A nanobody against 3-hydroxyisobutyrate dehydrogenase

The target is 3-hydroxyisobutyrate dehydrogenase from the wild rice Zizania palustris, in a sequence that may represent a single domain. The site combines two helical segments with neighbouring loops and the C-terminal tail, offering both nonpolar and charged side chains. The binder is a 126-residue nanobody, numbered sequentially rather than by an antibody convention. All structures and outcomes here are computed, and no experiment stands behind them.

Target sequence: MMLDAPMSGGVPAAEAGKLTFMVAKICNNMAMAISMLGVSEAFTLGQHLGIKHSVLTDIFNCSSARCWSSNTYNPVPGVMLGVPSSRNYDGGFTSKLMAKDLGLAMASASGVGFKCLIGSQALEIYRKLCDDGCELKDYSCAFRHYYASKDEK

Starting nanobody: QVQLQESGGGLVQAGGSLRLSCAASGNVSRIRVMGWYRQAPGKERELVASIERKGNTNYADSVKGRFTISRDNAKNTVYLQMNSLKPEDTAVYYCAAATKVFYDDDDKPVAFYDYWGQGTQVTVSS

Co-folded model of the target and the binder:
Amino acid sequence: MMLDAPMSGGVPAAEAGKLTFMVAKICNNMAMAISMLGVSEAFTLGQHLGIKHSVLTDIFNCSSARCWSSNTYNPVPGVMLGVPSSRNYDGGFTSKLMAKDLGLAMASASGVGFKCLIGSQALEIYRKLCDDGCELKDYSCAFRHYYASKDEK
Amino acid sequence: QVQLQESGGGLVQAGGSLRLSCAASGNVSRIRVMGWYRQAPGKERELVASIERKGNTNYADSVKGRFTISRDNAKNTVYLQMNSLKPEDTAVYYCAAATKVFYDDDDKPVAFYDYWGQGTQVTVSS
Repeated sequence: MMLDAPMSGGVPAAEAGKLTFMVAKICNNMAMAISMLGVSEAFTLGQHLGIKHSVLTDIFNCSSARCWSSNTYNPVPGVMLGVPSSRNYDGGFTSKLMAKDLGLAMASASGVGFKCLIGSQALEIYRKLCDDGCELKDYSCAFRHYYASKDEK
Repeated sequence: QVQLQESGGGLVQAGGSLRLSCAASGNVSRIRVMGWYRQAPGKERELVASIERKGNTNYADSVKGRFTISRDNAKNTVYLQMNSLKPEDTAVYYCAAATKVFYDDDDKPVAFYDYWGQGTQVTVSS
């Protein structure tokens, strides 16, 4: 009907493997962007409600909210040593690269008629971070999107 | 966007003084903290002094009592007065600015220094 090449062996199998990896990458990175935004937003809410970032991190680590974005790659400066958030978000996976991958995810979703509600909002936030001078900062700088200092109240 | 331009560097004998200036331009109303960093050859860049919009200052231990940071709000310019200079103060001095400040669990400020000048050389001969 439409396909005239086998899906096994040779060049078609290698190309199918590359496509599968690319799909896995954009899906993974979309999930991680959403996770980082969710953790960042929750920590900001907690701070406004009076809980310390370190305390909320400990609670996350003992609860169903535990995830890589909270227990391995925490976005709050000073909570976790050795991650980009504790070195002014220098190094790591840039907001520019995350915005690119989110753009590819949205284009792919459009191509198959799938509407990514949260993914589209994540793309908008990462584009704004890039526009606001954070394009080369690690994608955990998403915390800076939500945080407002007490001097800004 | 914020642009920073340093001036006032040069060669000076030990025990002498220099005054560095950093003029900020562009979207300067957003600046919350300005500071001076220095980097000697082969060494990591280190904070020398900083000044918040409200006037609070912070100094590295190695320069306390010898260096003074100040600000002229009308000119959007910060100054670093460097007295009793030592050969160890030889470095490229960079002006930096932060438009966001994070307050940690102990209410200590952490400035996000995202804007930097090109640097000015200070050389202290013995």

At the start, CDR3 supplies most of the interface. Its Phe102 rests against the target's His53, Val76, Pro77, Phe143 and Tyr147, and Phe112 against Pro77, Tyr89 and Arg144. The binder's Tyr103 lies along the tail, while Asp105 hydrogen-bonds to the target's His53 and Ser54. Salt bridges join the binder's Arg32, Asp107 and Asp114 to the target's Asp151, Lys150 and Arg144, respectively. Each mutant is made from the best design so far, called the working design, and compared with it. All substitutions are in the binder.

Asp107→Tyr, in CDR3, scores far below the starting design. The aspartate pairs with the target's Lys150, whereas the mutant cannot be placed on the target with confidence. Lost charge pairing or added bulk may be responsible.

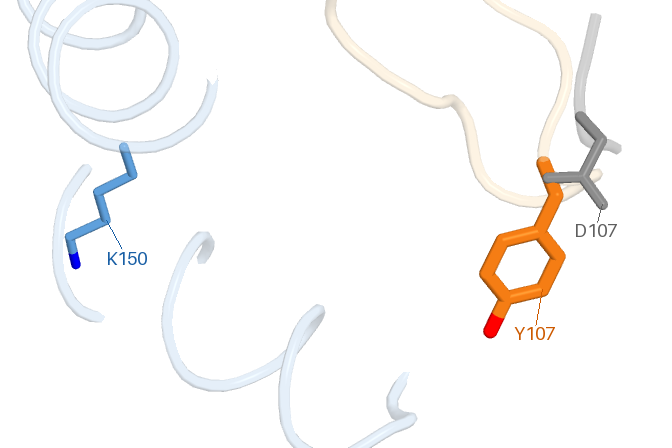
Asp107→Tyr beside the target's Lys150, with the old side chain gray, the new one orange and target residues blue. These views use one predicted model apiece and draw its polar contacts as dashes; the text counts only contacts that most of the models share.

With Tyr115→Ile, also in CDR3, predicted binding is essentially unchanged. Neither side chain keeps steady contact with the target, which probably explains the tolerance, although the binder's Tyr103 loses its contact with the target's Ser149. Tyr115 is retained.

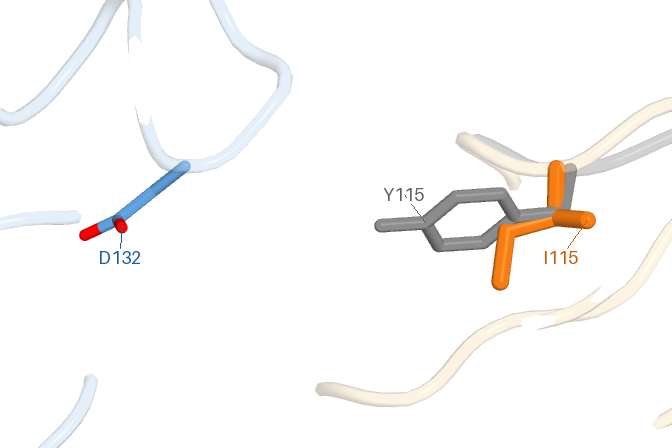
Tyr115→Ile, shown with the target's Asp132.

The Phe112→Trp mutant is predicted to bind more tightly and becomes the working design. The larger ring keeps the contacts with the target's Pro77, Tyr89 and Arg144 and adds Asn88 and Tyr147, suggesting fuller coverage of this patch. The backbone of the adjacent Tyr113 gains a hydrogen bond to Asn88. The binder's Lys100, however, now sits near the like-charged Arg144.

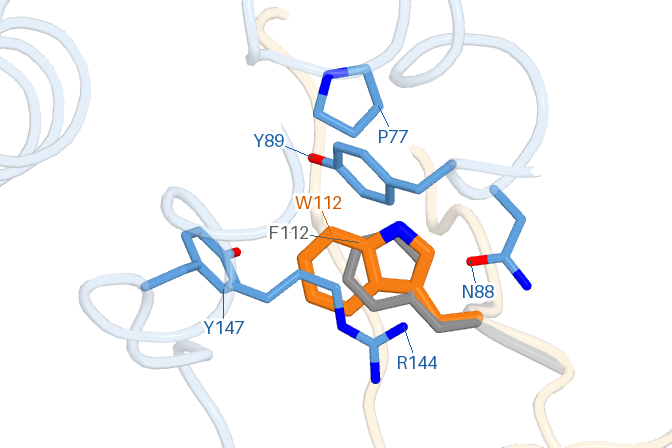
Phe112→Trp among the target's Pro77, Asn88, Tyr89, Arg144 and Tyr147.

Trp112→Leu falls far below the working design. The tryptophan's broad packing gives way to an uncertain binding mode. Leucine is hydrophobic too, but it probably lacks the flat face that suits proline, tyrosine and arginine neighbours.

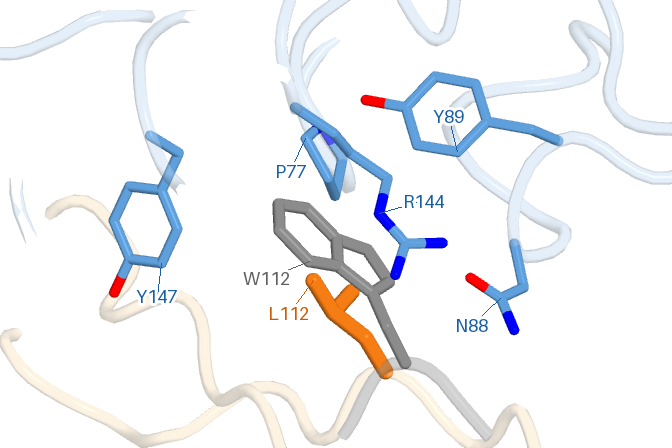
Trp112→Leu with the target's Pro77, Asn88, Tyr89, Arg144 and Tyr147.

In CDR2, Lys54→Tyr is predicted to bind much more weakly. The lysine forms a salt bridge with the target's Asp151, and no reliable complex emerges with tyrosine. A slender, flexible cation may fit beside the tail's acidic residues better than a neutral ring.

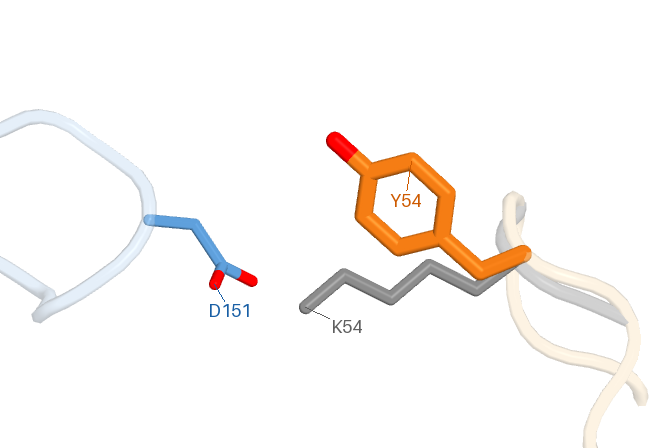
Lys54→Tyr near the target's Asp151, with the mutant laid onto the earlier design's pose.

The Tyr103→Pro mutant scores far below the working design. Tyrosine touches the target's Ser149 and hydrogen-bonds to Asp151 and, through its backbone, to Tyr147, while the mutant's placement is unresolved. Proline removes both the phenol and the backbone NH, and may also distort CDR3.

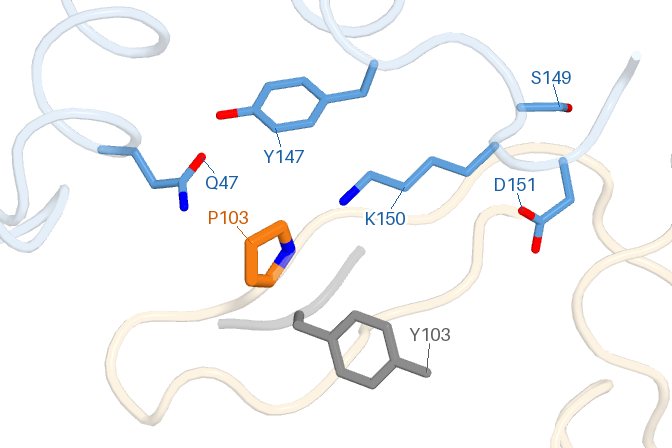
Tyr103→Pro with the target's Tyr147, Ser149, Lys150 and Asp151.

Trp112→Val weakens predicted binding sharply. No dependable model replaces the ring's contacts around the target's Pro77 and Arg144. Taken with leucine, valine suggests that this position needs aromatic breadth as well as hydrophobicity.

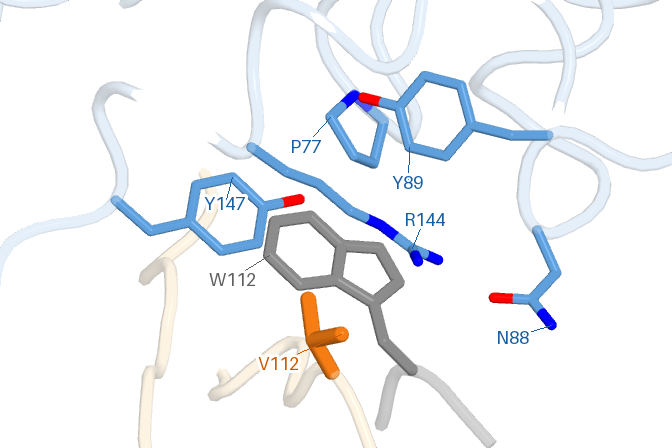
Trp112→Val with the target's Pro77, Asn88, Tyr89, Arg144 and Tyr147.

For Phe102→Gly, predicted binding is far weaker. The phenylalanine nestles among the target's His53, Val76, Pro77, Phe143 and Tyr147, and without it the nanobody finds no clear position. Glycine presumably leaves this largely nonpolar surface uncovered and loosens the loop.

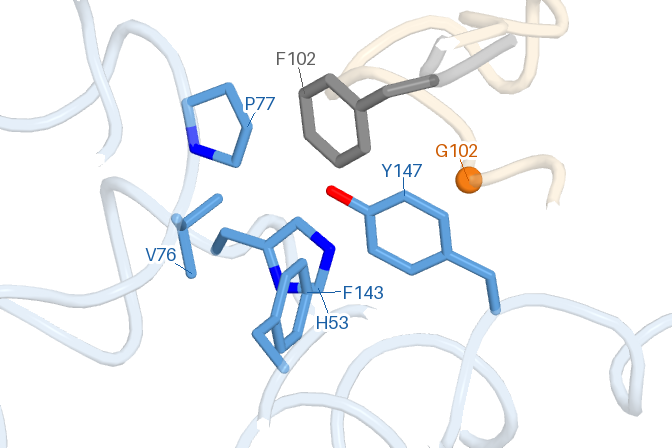
Phe102→Gly amid the target's His53, Val76, Pro77, Phe143 and Tyr147.

Tyr113→Arg scores far below the working design and yields no trustworthy complex. The tyrosine's one steady link to the target is a backbone hydrogen bond to Asn88, which arginine could also make, so the contacts do not explain the result.

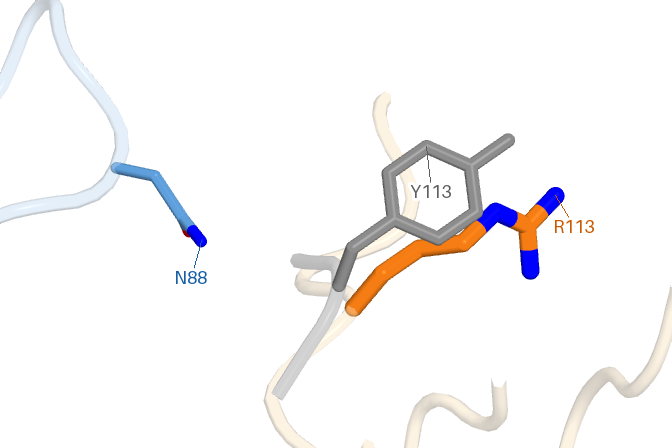
Tyr113→Arg next to the target's Asn88.

The Asp114→Ile mutant is predicted to bind much more weakly. The aspartate forms salt bridges with both Lys137 and Arg144 of the target, whereas the mutant's orientation is uncertain. A hydrocarbon side chain would leave those positive charges without their shared partner.

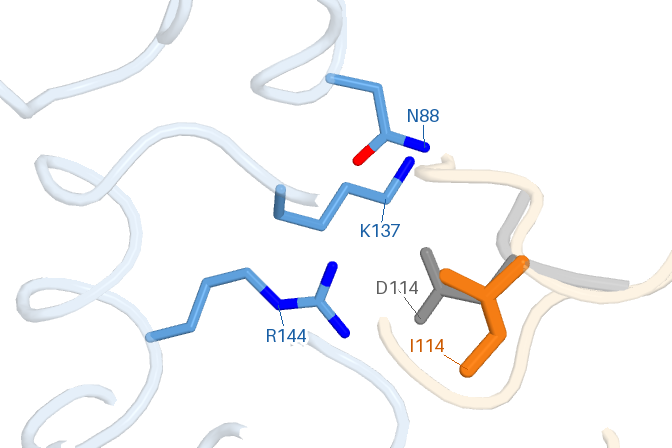
Asp114→Ile with the target's Asn88, Lys137 and Arg144, the mutant laid onto the earlier design's pose.

Together, Tyr103→His, Asp105→Ala and Asp114→Leu score far below the working design, with no convincing fit to the target. The substitutions alter the ring on the target's tail and remove the carboxylates that serve its His53 and Ser54 on one side and Lys137 and Arg144 on the other. Their separate effects cannot be distinguished.

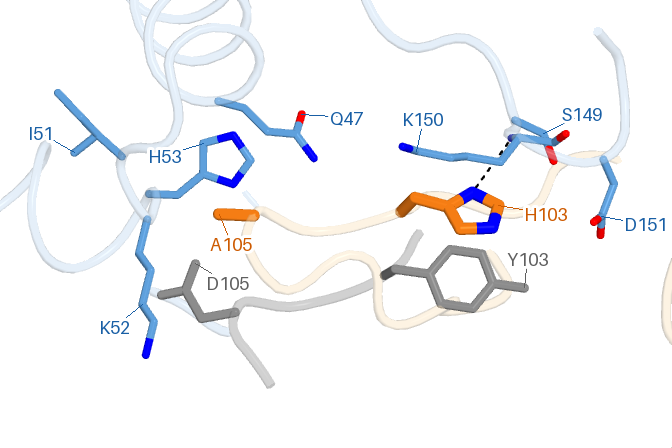
Tyr103→His and Asp105→Ala with the target's Lys52, His53, Ser149, Lys150 and Asp151.

Phe102→Ser brings a large fall in predicted binding. The ring's packing around the target's Pro77 and Phe143 is replaced by no well-defined interface. Serine is less flexible than glycine, so the loss of nonpolar bulk is the likelier common cause.

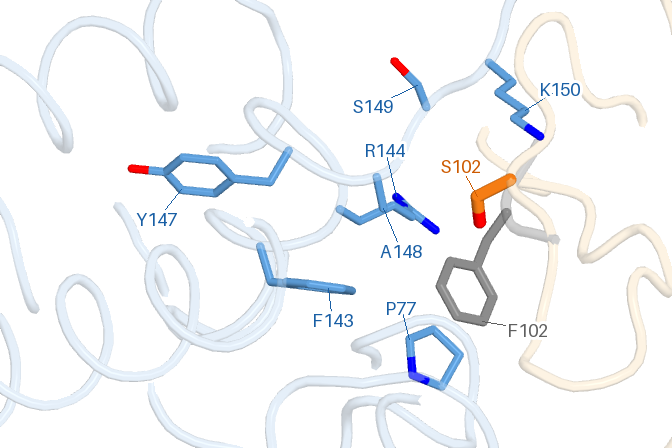
Phe102→Ser with the target's Pro77, Phe143, Arg144 and Tyr147.

Lys100→Glu, in CDR3, scores above the working design and takes its place. Where lysine brings a positive charge close to the target's Arg144, glutamate forms a salt bridge, and this turn from repulsion to attraction plausibly explains the gain. It comes even though the binder's Arg32 and Lys54 lose their salt bridges to Asp151, and Asp107 its bridge to Lys150. Those particular pairings therefore appear dispensable.

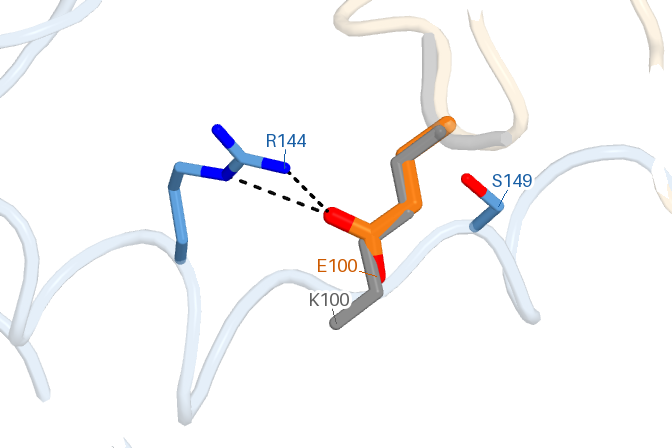
Lys100→Glu beside the target's Arg144 and Ser149.

The combination of Tyr103→Ile, Asp105→Glu and Asp114→Ser is predicted to bind far more weakly, and its placement is unreliable. Before the change, these positions hydrogen-bond to the target's Tyr147, His53, Ser54 and Asn88 and pair with Lys137 and Arg144. Isoleucine removes a ring, glutamate moves a charge outward and serine removes a charge, but none can be blamed individually.

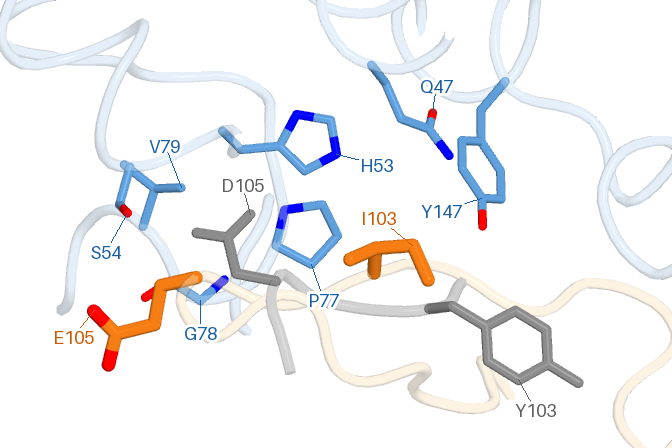
Asp105→Glu and Tyr103→Ile with the target's His53, Ser54, Pro77 and Tyr147, the mutant laid onto the earlier design's pose.

Pro109→Leu, in CDR3, scores about level with the working design and is not adopted. Neither residue touches the target consistently. A new contact between the binder's Lys54 and the target's Glu152 brings no evident benefit.

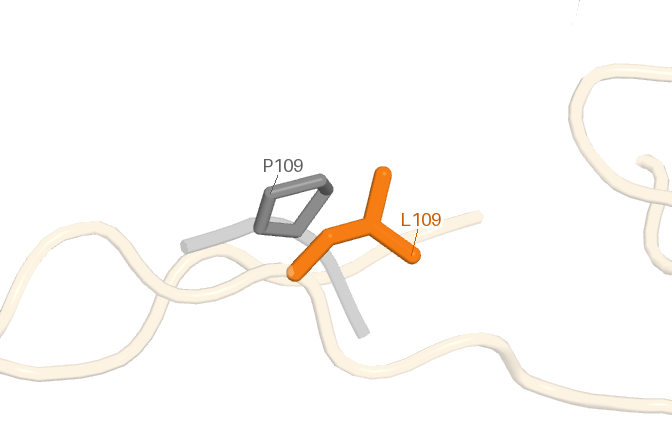
Pro109→Leu, with no target residue close enough to be drawn.

A mutant carrying Arg32→Ile, Pro109→Leu and Trp112→Phe is predicted to bind more tightly and becomes the working design. In CDR1, Ile32 still lies against the target's Glu152 but gives up arginine's salt bridge to it. Leu109 stays clear of the target, and Phe112 keeps Pro77, Asn88 and Arg144 while releasing Tyr89 and Tyr147. The binder's Phe102 and Tyr103 also let go of Tyr147.

In exchange, the binder's Lys54 meets Glu152, Glu100 packs against Lys150, and Val101 forms a backbone-to-backbone hydrogen bond with Lys150. A better-seated tail may account for the gain. Leu109 alone makes little difference, and the other two substitutions are not isolated in this background, so credit belongs to the set.

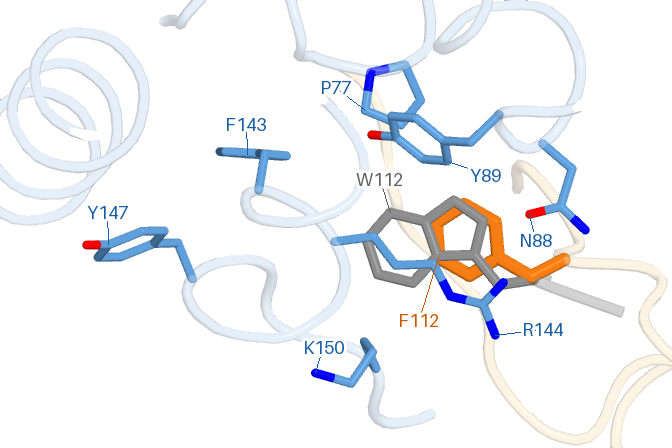
Trp112→Phe with the target's Pro77, Asn88, Tyr89, Arg144 and Tyr147.

Ile32→Tyr, Lys54→Arg and Asp104→Ala together score far below the working design. Tyr32 keeps contact with the target's Glu152 and adds a hydrogen bond to its backbone. Arg54 only grazes Lys153, whereas lysine lies against Glu152 and hydrogen-bonds to the Lys153 backbone. Position 104 merely brushes Pro77 in either form. The binder's Asp106 gains a salt bridge to Lys52, but Val101 loses its bond to Lys150 and Asp114 its bridge to Lys137. A poorer hold on the tail is a possible cause, though no single substitution is singled out.

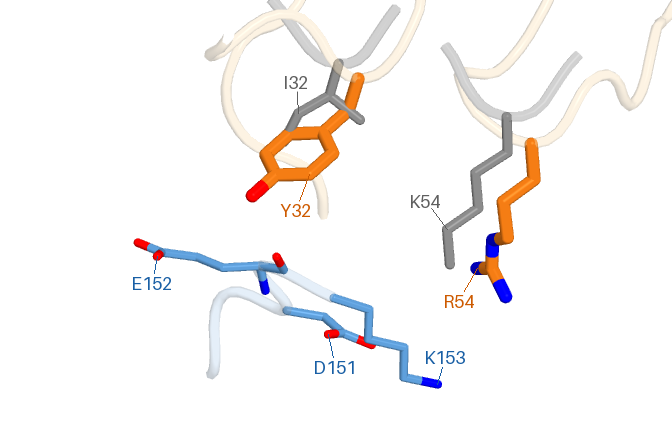
Lys54→Arg and Ile32→Tyr beside the target's Asp151, Glu152 and Lys153.

The best design overall carries Arg32→Ile, Lys100→Glu and Pro109→Leu, with position 112 back at its original phenylalanine. It scores far above the starting nanobody, and its interface is predicted with moderate confidence.

Final nanobody: QVQLQESGGGLVQAGGSLRLSCAASGNVSRIIVMGWYRQAPGKERELVASIERKGNTNYADSVKGRFTISRDNAKNTVYLQMNSLKPEDTAVYYCAAATEVFYDDDDKLVAFYDYWGQGTQVTVSS

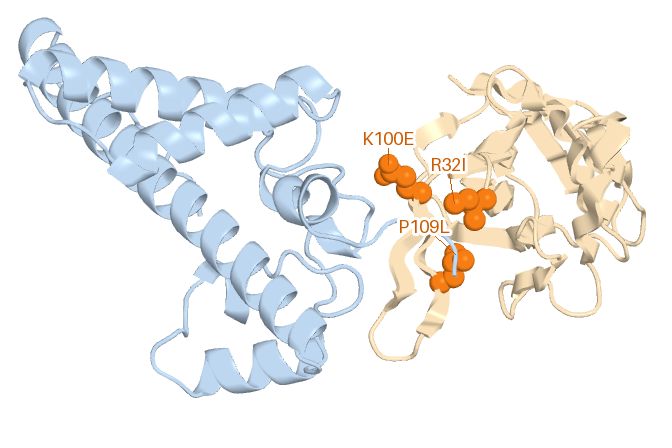
The whole final complex, with the target pale blue, the binder pale orange and side chains that differ from the start as orange spheres.

For this target, the predictions favor two aromatic anchors in CDR3: phenylalanine at 102 against the target's His53, Val76, Pro77 and Phe143, and phenylalanine or tryptophan at 112 against Pro77, Asn88 and Arg144. They also favor acidic side chains facing the target's basic residues, with Glu100 at Arg144 and Asp114 at both Arg144 and Lys137. Asp105 holds the segment from Lys52 to Ser54, although its contribution is never isolated.

In the best model, the target's tail is held by the binder's Val101 backbone at Lys150, by Ile32, Arg53, Lys54 and Tyr103 around Glu152 and Lys153, and by Asp107 pairing with Lys153. Tyr113 is worth keeping, while positions 109 and 115 tolerate the changes tried. The predictions disfavor small residues at 102, aliphatic ones at 112, proline at 103, tyrosine at 54 or 107, loss of the acid at 114, and positive charge close to the target's Arg144.